# Side-chain replacements in a minibinder against a PD(D/E)XK endonuclease domain

A phenylalanine in a helix near the target's C terminus offers a broad aromatic surface to a binder. The site also includes a tyrosine and arginine side by side, a loop running through proline, alanine, serine and lysine, and a nonpolar helical patch of alanine and leucines. The target is a PD(D/E)XK endonuclease domain-containing protein from Alphaproteobacteria, and the sequence shown may be a single domain of it. All structures and binding outcomes here are computed, and none has been measured.

Target: MTRDEVIASAATAIFGKPLVTNVYRSVIVEAIIAGALTDWTWCSADYAEHDFINADGMRLEVKQSAMKQTWVTKGEPKPSWDIAPRKQVWRDDRWVDAPGRNADIYVLALHAVINDTADHREPSQWSFFVIPAYRLPASKRLSLPAAKLLVEPVAIDELPRAVGEAVAQASAAERFTWKPGDLQVTMR

Starting binder: MSNRPPTPEERAILERSLRQVQAIIATLNAQIRNTDDGDEELLVLLELQHIGAVHTQDAIWEALLR

Modelled complex:
């Protein structure tokens, strides 16, 4: 059996049927996004600081959440996304202190289908909250109600437009960003 | 409605308002960082105020970029 035959066999066994497990959810939604954001490079390497980068060096991070779980919960589903700022990054073969977020743009993907048609492989079953990083609170997690207050979600066919708008917002914000050492006001 | 650039006086007011809103955003984020994870009601209130301040910041940026 060749390497290519091993890869094809594993892909068929894992992705050849409806997918609702959390184990593969991140990679499958990134693949869906990669198919829509064709002018972005998918950074699939271990320890990558971000999931995607464009030609202008804009960095994009994908977070995902699903309402249907392989493990049944008794309460109502409460999807949320990990948006915690990082403290360190891997650079030049070492960990470096670099507080802040990994990316300029966050795509918070939601899979809301809970019936027997649920399948994480289906692009039409996902919705996307596209948020420039500067708009995110310094919270560790962002709830679904909070995401809805920040931005209207979009379907996969609108994702390239929504990302383009978020990039324009992030670029404009850089012109007016407060820099360390410029702050003279202490708020209590 | 005309999409004219702000006058120098209007620009000065917008720029001062922007600095005030950005100071508020920085304060809210500091309060969020210092709030215990178990204090869920306070975190929600701070996050709602932060979202509102960010929307105000965006509106000021849009006006400055006309």
């Amino acid at each position: 059996m060749t390497r290519d035959e091993v890869i094809a066999s594993a892909a068929t066994a894992i992705f050849g049927k409806p997918l609702v497990t959390n184990v593969y959810r991140s990679v499958i939604v990134e693949a869906i996004i990669a198919g829509a954001l064709t002018d972005w490079t998918w950074c699939s390497a271990d320890y990558a600081e971000h999931d995607f980068i464009n030609a202008d060096g804009m960095r994009l991070e994908v977070k995902q959440s699903a309402m249907k779980q392989t493990w049944v919960t008794k309460g109502e589903p409460k999807p949320s996304w990990d948006i915690a700022p990082r403290k360190q990054v891997w650079r030049d073969d070492r960990w470096v202190d670099a507080p802040g977020r990994n990316a300029d743009i966050y795509v918070l993907a939601l899979h809301a289908v809970i019936n027997d048609t649920a399948d994480h492989r289906e692009p039409s079953q996902w919705s996307f909250f596209v948020i420039p990083a500067y708009r995110l609170p310094a919270s560790k997690r962002l709830s679904l109600p909070a995401a809805k207050l920040l931005v209207e979600p979009v379907a996969i066919d609108e994702l390239p437009r929504a990302v383009g708008e978020a990039v324009a917002q992030a670029s404009a914000a850089e012109r007016f960003t407060w820099k360390p050492g410029d702050l003279q006001v202490t708020m209590r | 409605m005309s999409n004219r650039p702000p006058t120098p006086e209007e620009r000065a007011i917008l720029e001062r308002s922007l600095r005030q809103v950005q100071a508020i955003i920085a304060t809210l984020n500091a309060q969020i960082r210092n709030t215990d994870d178990g204090d869920e009601e306070l975190l929600v209130l701070l996050e709602l105020q932060h979202i509102g301040a960010v929307h105000t910041q965006d509106a000021i940026w849009e006006a400055l970029l006309r």

The binder has 66 residues and meets the target with two helices and the loop between them. Each variant is made from, and compared with, the reference, meaning the best design up to that point.

## The second helix and the target loop

The first variant combines Ala23 to Leu, Glu47 to Asn and Asp58 to Gln. Binder Ala23 has no consistent contact, Glu47 rests on target Pro137 and hydrogen-bonds to Ser139, and Asp58 forms a hydrogen bond with target Tyr134 and a salt bridge with Arg135. This variant is predicted to bind much worse. No reliable complex emerges, so its contacts cannot be described. Removing two negative charges opposite a basic stretch of the target is a plausible cause, although no replacement is tested alone.

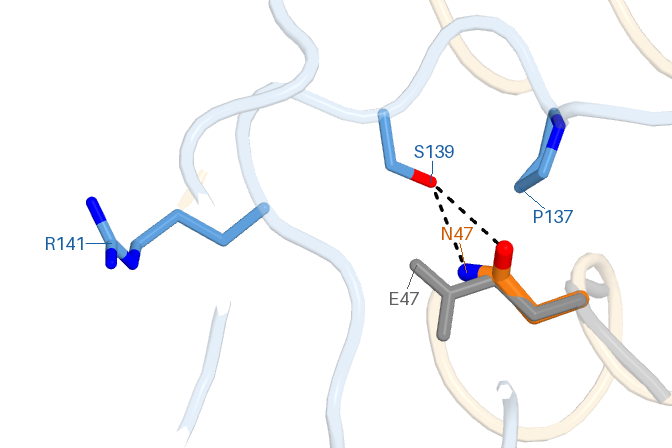
Glu47 to Asn near target Pro137, Ser139 and Arg141, with the old side chain gray, the new one orange and target residues blue. Throughout, dashed lines are the polar contacts of just the one model drawn; the text counts only contacts that most of the models share.

Next come Thr27 to Ser, Glu47 to Asp and Leu48 to Tyr. Thr27 touches target Met187, Glu47 engages Pro137 and Ser139, and Leu48 only grazes Leu149. Following these replacements, the modelled complex is more stable. Ser27 gives up the methionine contact, Asp47 keeps both loop contacts with a shorter acidic side chain, and Tyr48 lies against target Ala146 and Leu149. The ring may cover this nonpolar patch more fully, but credit cannot be divided among the changes. All three carry forward in the new reference.

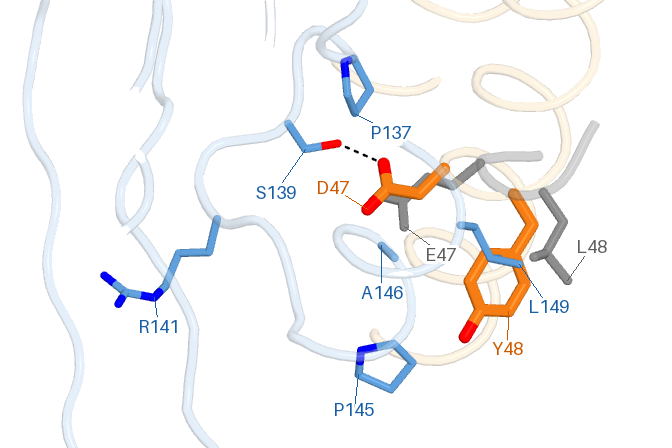
Glu47 to Asp and Leu48 to Tyr, with target Pro137, Ser139, Ala146 and Leu149.

Binder His50, which sits against target Leu136 and Pro137, is changed to Lys. When this replacement is introduced into the reference, predicted binding is greatly weakened. The variant has no dependable placement on the target. A compact, largely neutral ring probably suits this spot better than a flexible, positively charged chain, particularly with target Arg135 nearby.

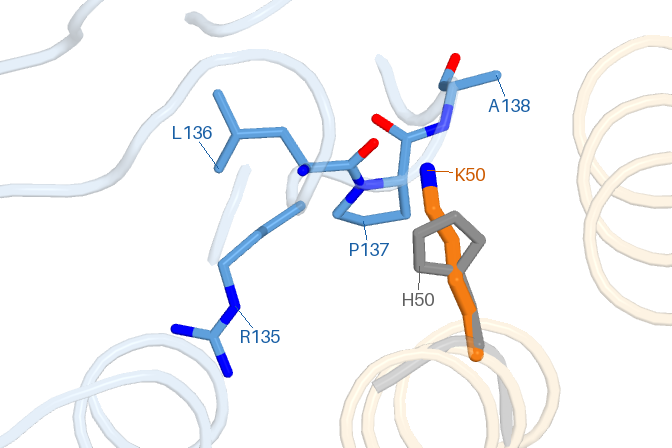
His50 to Lys beside target Arg135, Leu136, Pro137 and Ala138, with the variant superimposed on the reference pose.

## The first helix and the ends of the site

Arg33 to Leu alters a first-helix residue that touches target Ala138. Under this variant, the interaction is expected to be essentially unaffected. Leu33 makes the same contact, suggesting that the hydrocarbon part of the side chain suffices and the charge adds little. The reference retains Arg33.

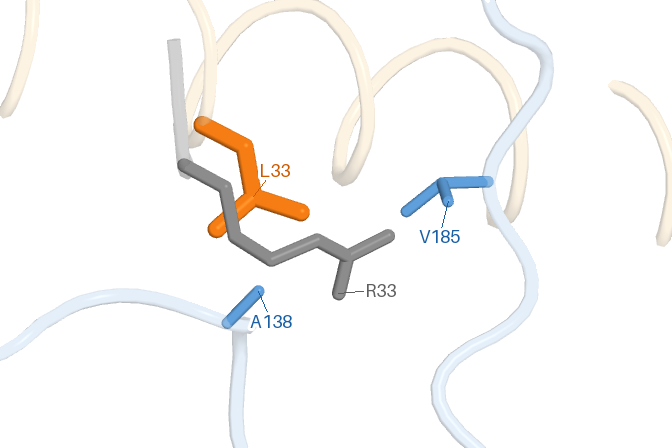
Arg33 to Leu, with target Ala138 and Val185.

Glu9 to Ser, Asn29 to Arg and Trp61 to Ile are made together. Glu9 has no steady partner, Asn29 touches target Ala138 and hydrogen-bonds to its backbone, and Trp61, on the second helix, lies against Tyr134, Ala173 and Phe176. The predicted consequence is severely weakened binding. Ser9 remains out of contact. Arg29 still touches Ala138 but bonds instead to the backbone of Tyr134 and Leu136, while Ile61 keeps Ala173 and Phe176 and loses Tyr134. Either the missing aromatic ring or the bulky new cation could be responsible, and the new hydrogen bonds do not rescue the variant.

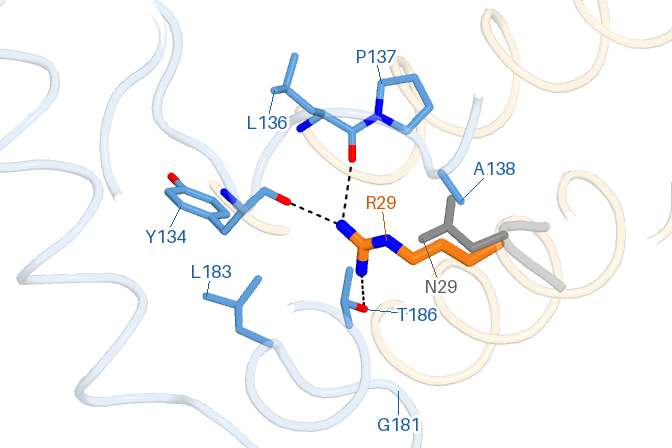
Asn29 to Arg, with target Tyr134, Leu136, Pro137 and Ala138.

Arg16 to Asn changes a first-helix position with no lasting target contact. Grafting it onto the reference leaves the computed grip on the target about the same. Asn16 also finds no partner, which likely explains the tolerance. It is not carried forward.

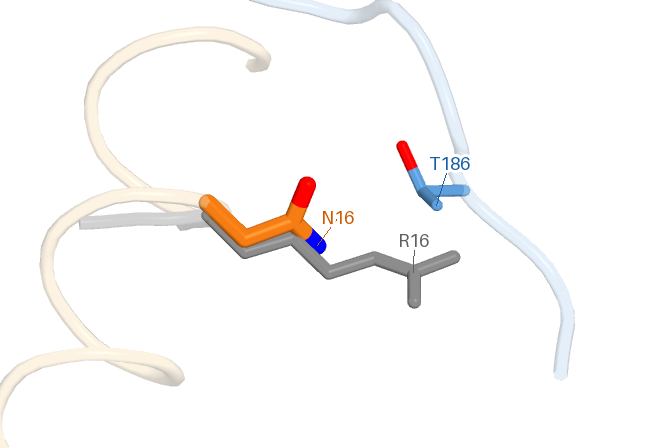
Arg16 to Asn, with target Thr186.

## Along the second helix

Leu42 to Val shortens a binder side chain that makes no regular contact with the target. The variant is predicted to bind about equally well. Val42 likewise stays clear of the interface, and the reference keeps Leu42.

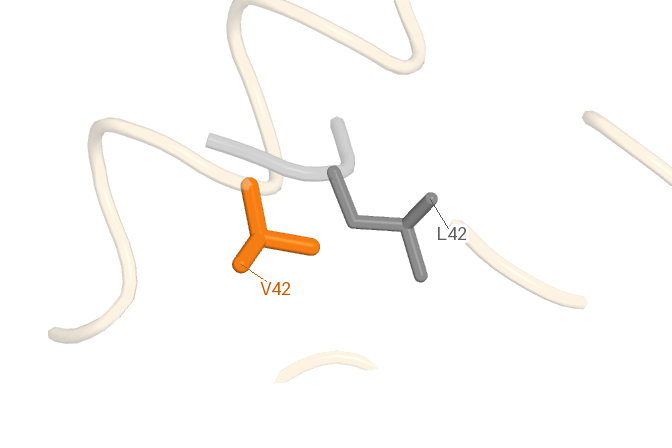
Leu42 to Val, with no target residue close enough to be drawn.

Another variant carries Asp47 to Arg, Ile51 to Pro and Asp58 to Val. Asp47 engages target Pro137 and Ser139, Ile51 nestles against Ala146, Leu149 and Leu150, and Asp58 holds Tyr134 and Arg135. Following these replacements, the complex is predicted to be far less stable. No credible pose is obtained. Each change is a possible cause: arginine reverses a charge near the target's basic residues, proline tends to break a helix, and valine cannot form a salt bridge.

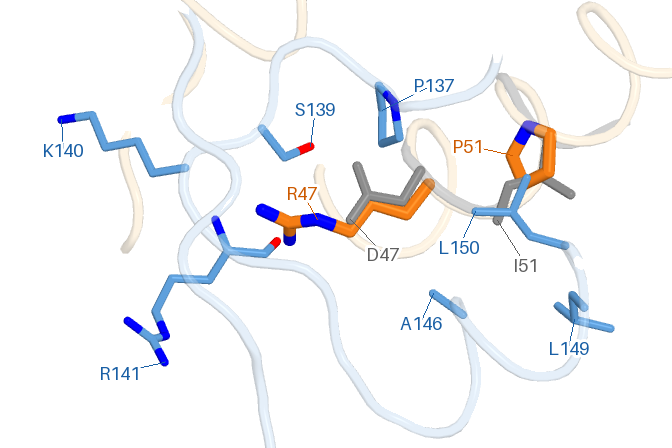
Ile51 to Pro and Asp47 to Arg, superimposed on the reference pose, with target Pro137, Ser139, Ala146, Leu149 and Leu150.

Ile32 to Trp, His50 to Val and Trp61 to Phe span both helices. Ile32 touches target Ala138 and Ser139, His50 covers Leu136 and Pro137, and Trp61 meets Tyr134, Ala173 and Phe176. When these enter the reference, modelled binding is sharply weakened. Trp32 leaves Ala138, hydrogen-bonds to Ser139 and lies against both Ser139 and Lys140. Val50 reaches only Pro137, Phe61 keeps the tryptophan's partners, and the unchanged Asp47 loses Pro137. A disturbed fit around the target loop seems likely, consistent with a preference for the histidine ring at position 50, though no single cause is isolated.

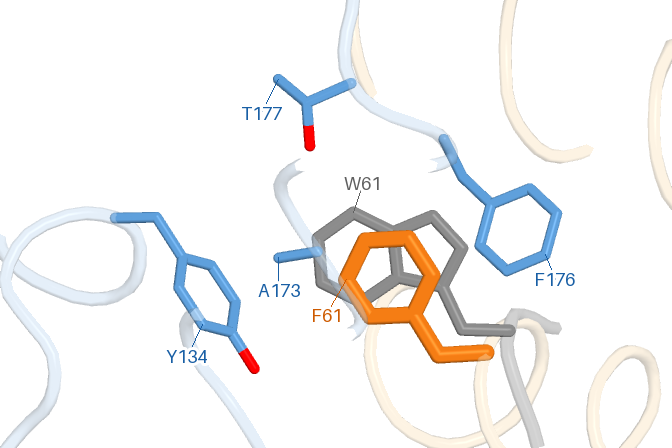
Trp61 to Phe, with target Tyr134, Ala173, Phe176 and Thr177.

Asp47 to Gly, Tyr48 to Asn and Ile51 to Leu are then combined. Asp47 contacts target Pro137 and Ser139, Tyr48 and Ile51 share Ala146 and Leu149, and Ile51 also reaches Leu150. Under this variant, the interaction is expected to be strongly disfavoured. Gly47 has no stable contact, Asn48 merely brushes Leu149, and Leu51 keeps the leucines but loses Ala146. Elsewhere, binder Ile32 loses Ala138, and His55 loses Leu150 and its hydrogen bond to the Leu149 backbone. The combined changes appear to loosen the interface well beyond the replaced positions.

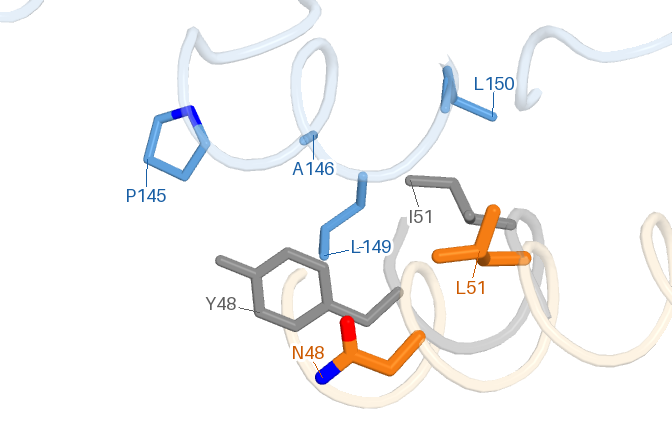
Ile51 to Leu and Tyr48 to Asn, with target Pro145, Ala146, Leu149 and Leu150.

## The aromatic patch and its surroundings

Trp61 to Phe is now made alone, at the position facing target Tyr134, Ala173 and Phe176. The computed consequence is strengthened binding. Phe61 touches the same residues, so the contacts do not explain the gain; the smaller ring may simply fit more comfortably. The result suggests that the loss in the earlier variant containing Phe61 arose from its companion replacements. This design becomes the reference.

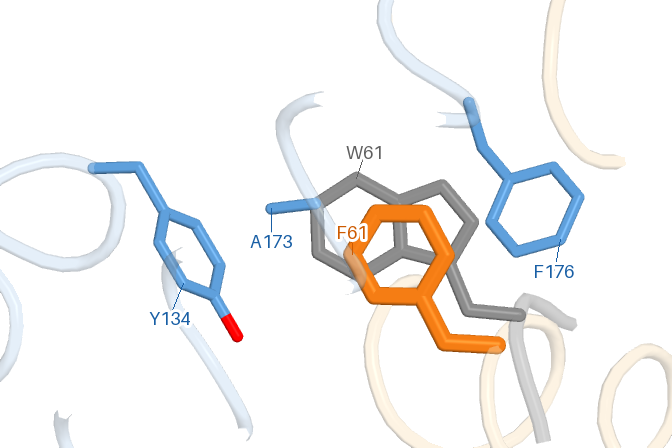
Trp61 to Phe alone, with target Tyr134, Ala173 and Phe176.

Asn29 to Ser accompanies Leu64 to Phe and Leu65 to Val. Asn29 touches target Ala138 and bonds to its backbone, and both leucines lean on Phe176. Grafting these onto the reference loosens its predicted grip. Ser29 loses the hydrogen bond and scarcely reaches Ala138, Phe64 stays on Phe176, and Val65 makes only marginal contact with it. Binder His50 gains hydrogen bonds to the backbone of Arg135 and Leu136, without offsetting the loss. The shorter side chains at 29 and 65 may no longer span the gap to the target.

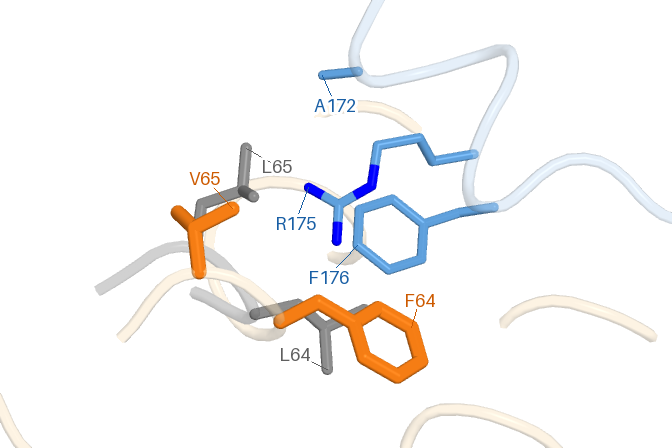
Leu65 to Val and Leu64 to Phe, with target Ala172, Arg175 and Phe176.

Val54 to Ile adds a carbon to a side chain resting on target Arg135. The variant binds about equally well in the prediction. Ile54 keeps that contact and gains no other, so either branched residue seems adequate. Val54 is retained.

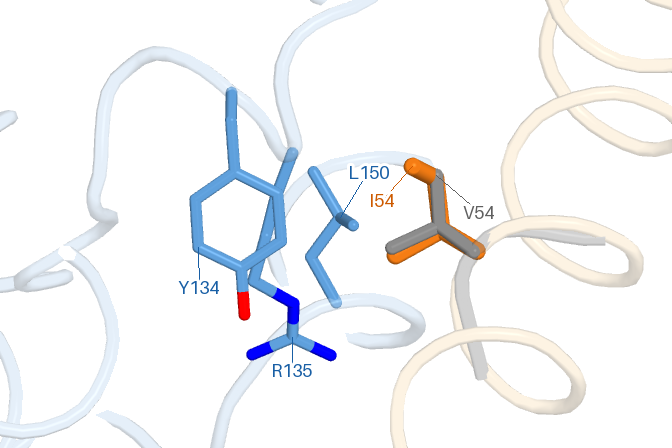
Val54 to Ile, with target Tyr134, Arg135 and Leu150.

## The periphery and the leucine patch

Ile13 to Thr places a polar group at a first-helix position without a steady target partner. Following this replacement, the modelled complex is about as stable as before. Thr13 remains off the interface, and Ile13 stays in the reference.

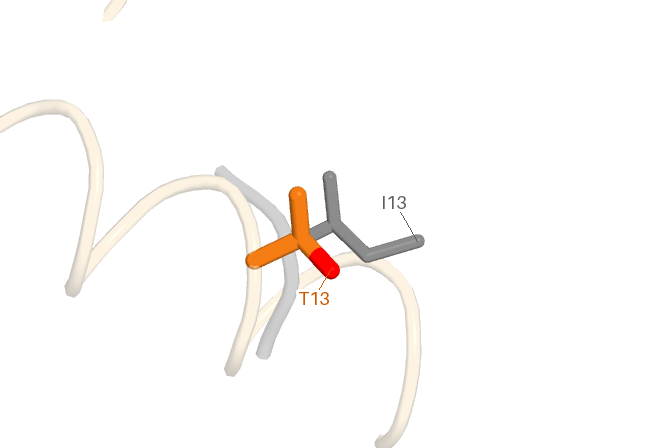
Ile13 to Thr, with no target residue within drawing range.

His55 to Asn changes a residue that hydrogen-bonds to target Arg135 and the Leu149 backbone and touches Leu150. When it is introduced, predicted binding is left essentially unchanged. Asn55 preserves only the bond to Arg135, suggesting that the other contacts are dispensable in this setting. The reference keeps His55.

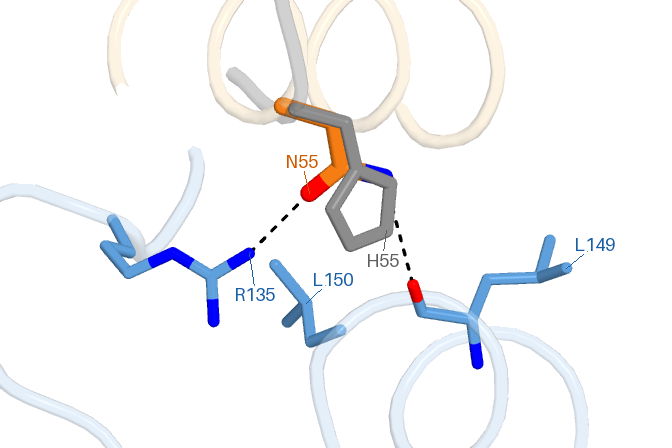
His55 to Asn, with target Arg135, Leu149 and Leu150.

Ser27 to Glu and Leu42 to Glu are combined with Tyr48 to Gly. Of the original residues, only Tyr48 consistently contacts the target, at Ala146 and Leu149. Under this variant, the interaction is predicted to be disfavoured. None of the new residues holds a contact. Losing the ring, with helix-destabilising glycine in its place, is the simplest explanation, although the glutamates may contribute.

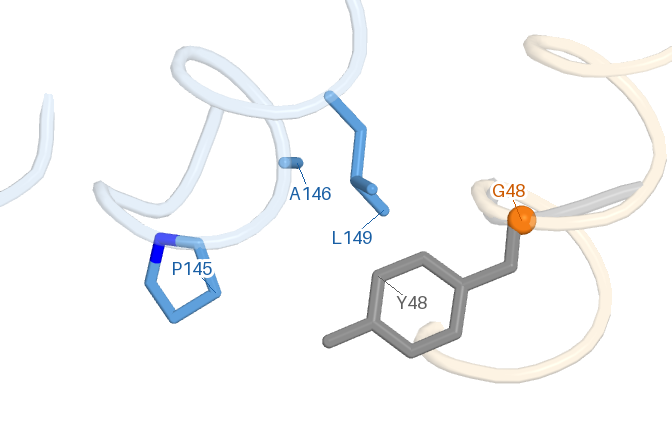
Tyr48 to Gly, with target Pro145, Ala146 and Leu149.

## The complete interface

The best design overall carries Thr27 to Ser, Glu47 to Asp, Leu48 to Tyr and Trp61 to Phe. It is predicted to bind far better than the starting design, with a confidently modelled interface.

Final binder: MSNRPPTPEERAILERSLRQVQAIIASLNAQIRNTDDGDEELLVLLDYQHIGAVHTQDAIFEALLR

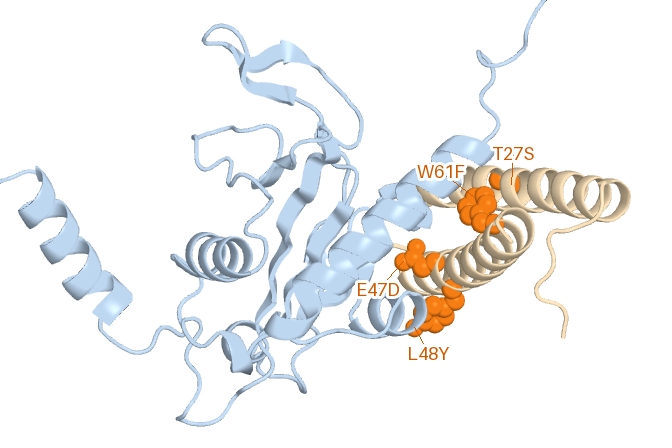
The whole final complex, with the target pale blue, the binder pale orange and side chains that differ from the start as orange spheres.

The predictions favour a binder that covers both nonpolar patches and engages the loop beside them. Binder position 61 suits an aromatic ring, preferably Phe, against target Tyr134, Ala173 and Phe176, with Leu18, Leu64 and Leu65 also lining Phe176. Tyr48 and Ile51 cover the patch around target Ala146 and Leu149, and His50 suits Leu136 and Pro137.

The favoured polar contacts are binder Asp47 with target Ser139, Asp58 with Tyr134 and Arg135, and Asn29 with the Ala138 backbone. Support for these, and for positions 48, 51, 64 and 65, comes from combined replacements and is less certain. Binder Ile32 on the target loop and the salt bridge from Asp37 to Lys140 round out the modelled interface. Positions 13, 16, 33, 42, 54 and 55 each tolerate the single replacement tested alone.

The predictions argue most directly against lysine at position 50. More tentatively, they discourage removing the acids at 47 and 58, putting proline or glycine in the contacting part of the second helix, crowding the target loop with bulky residues, and shortening side chains that reach the nonpolar patches.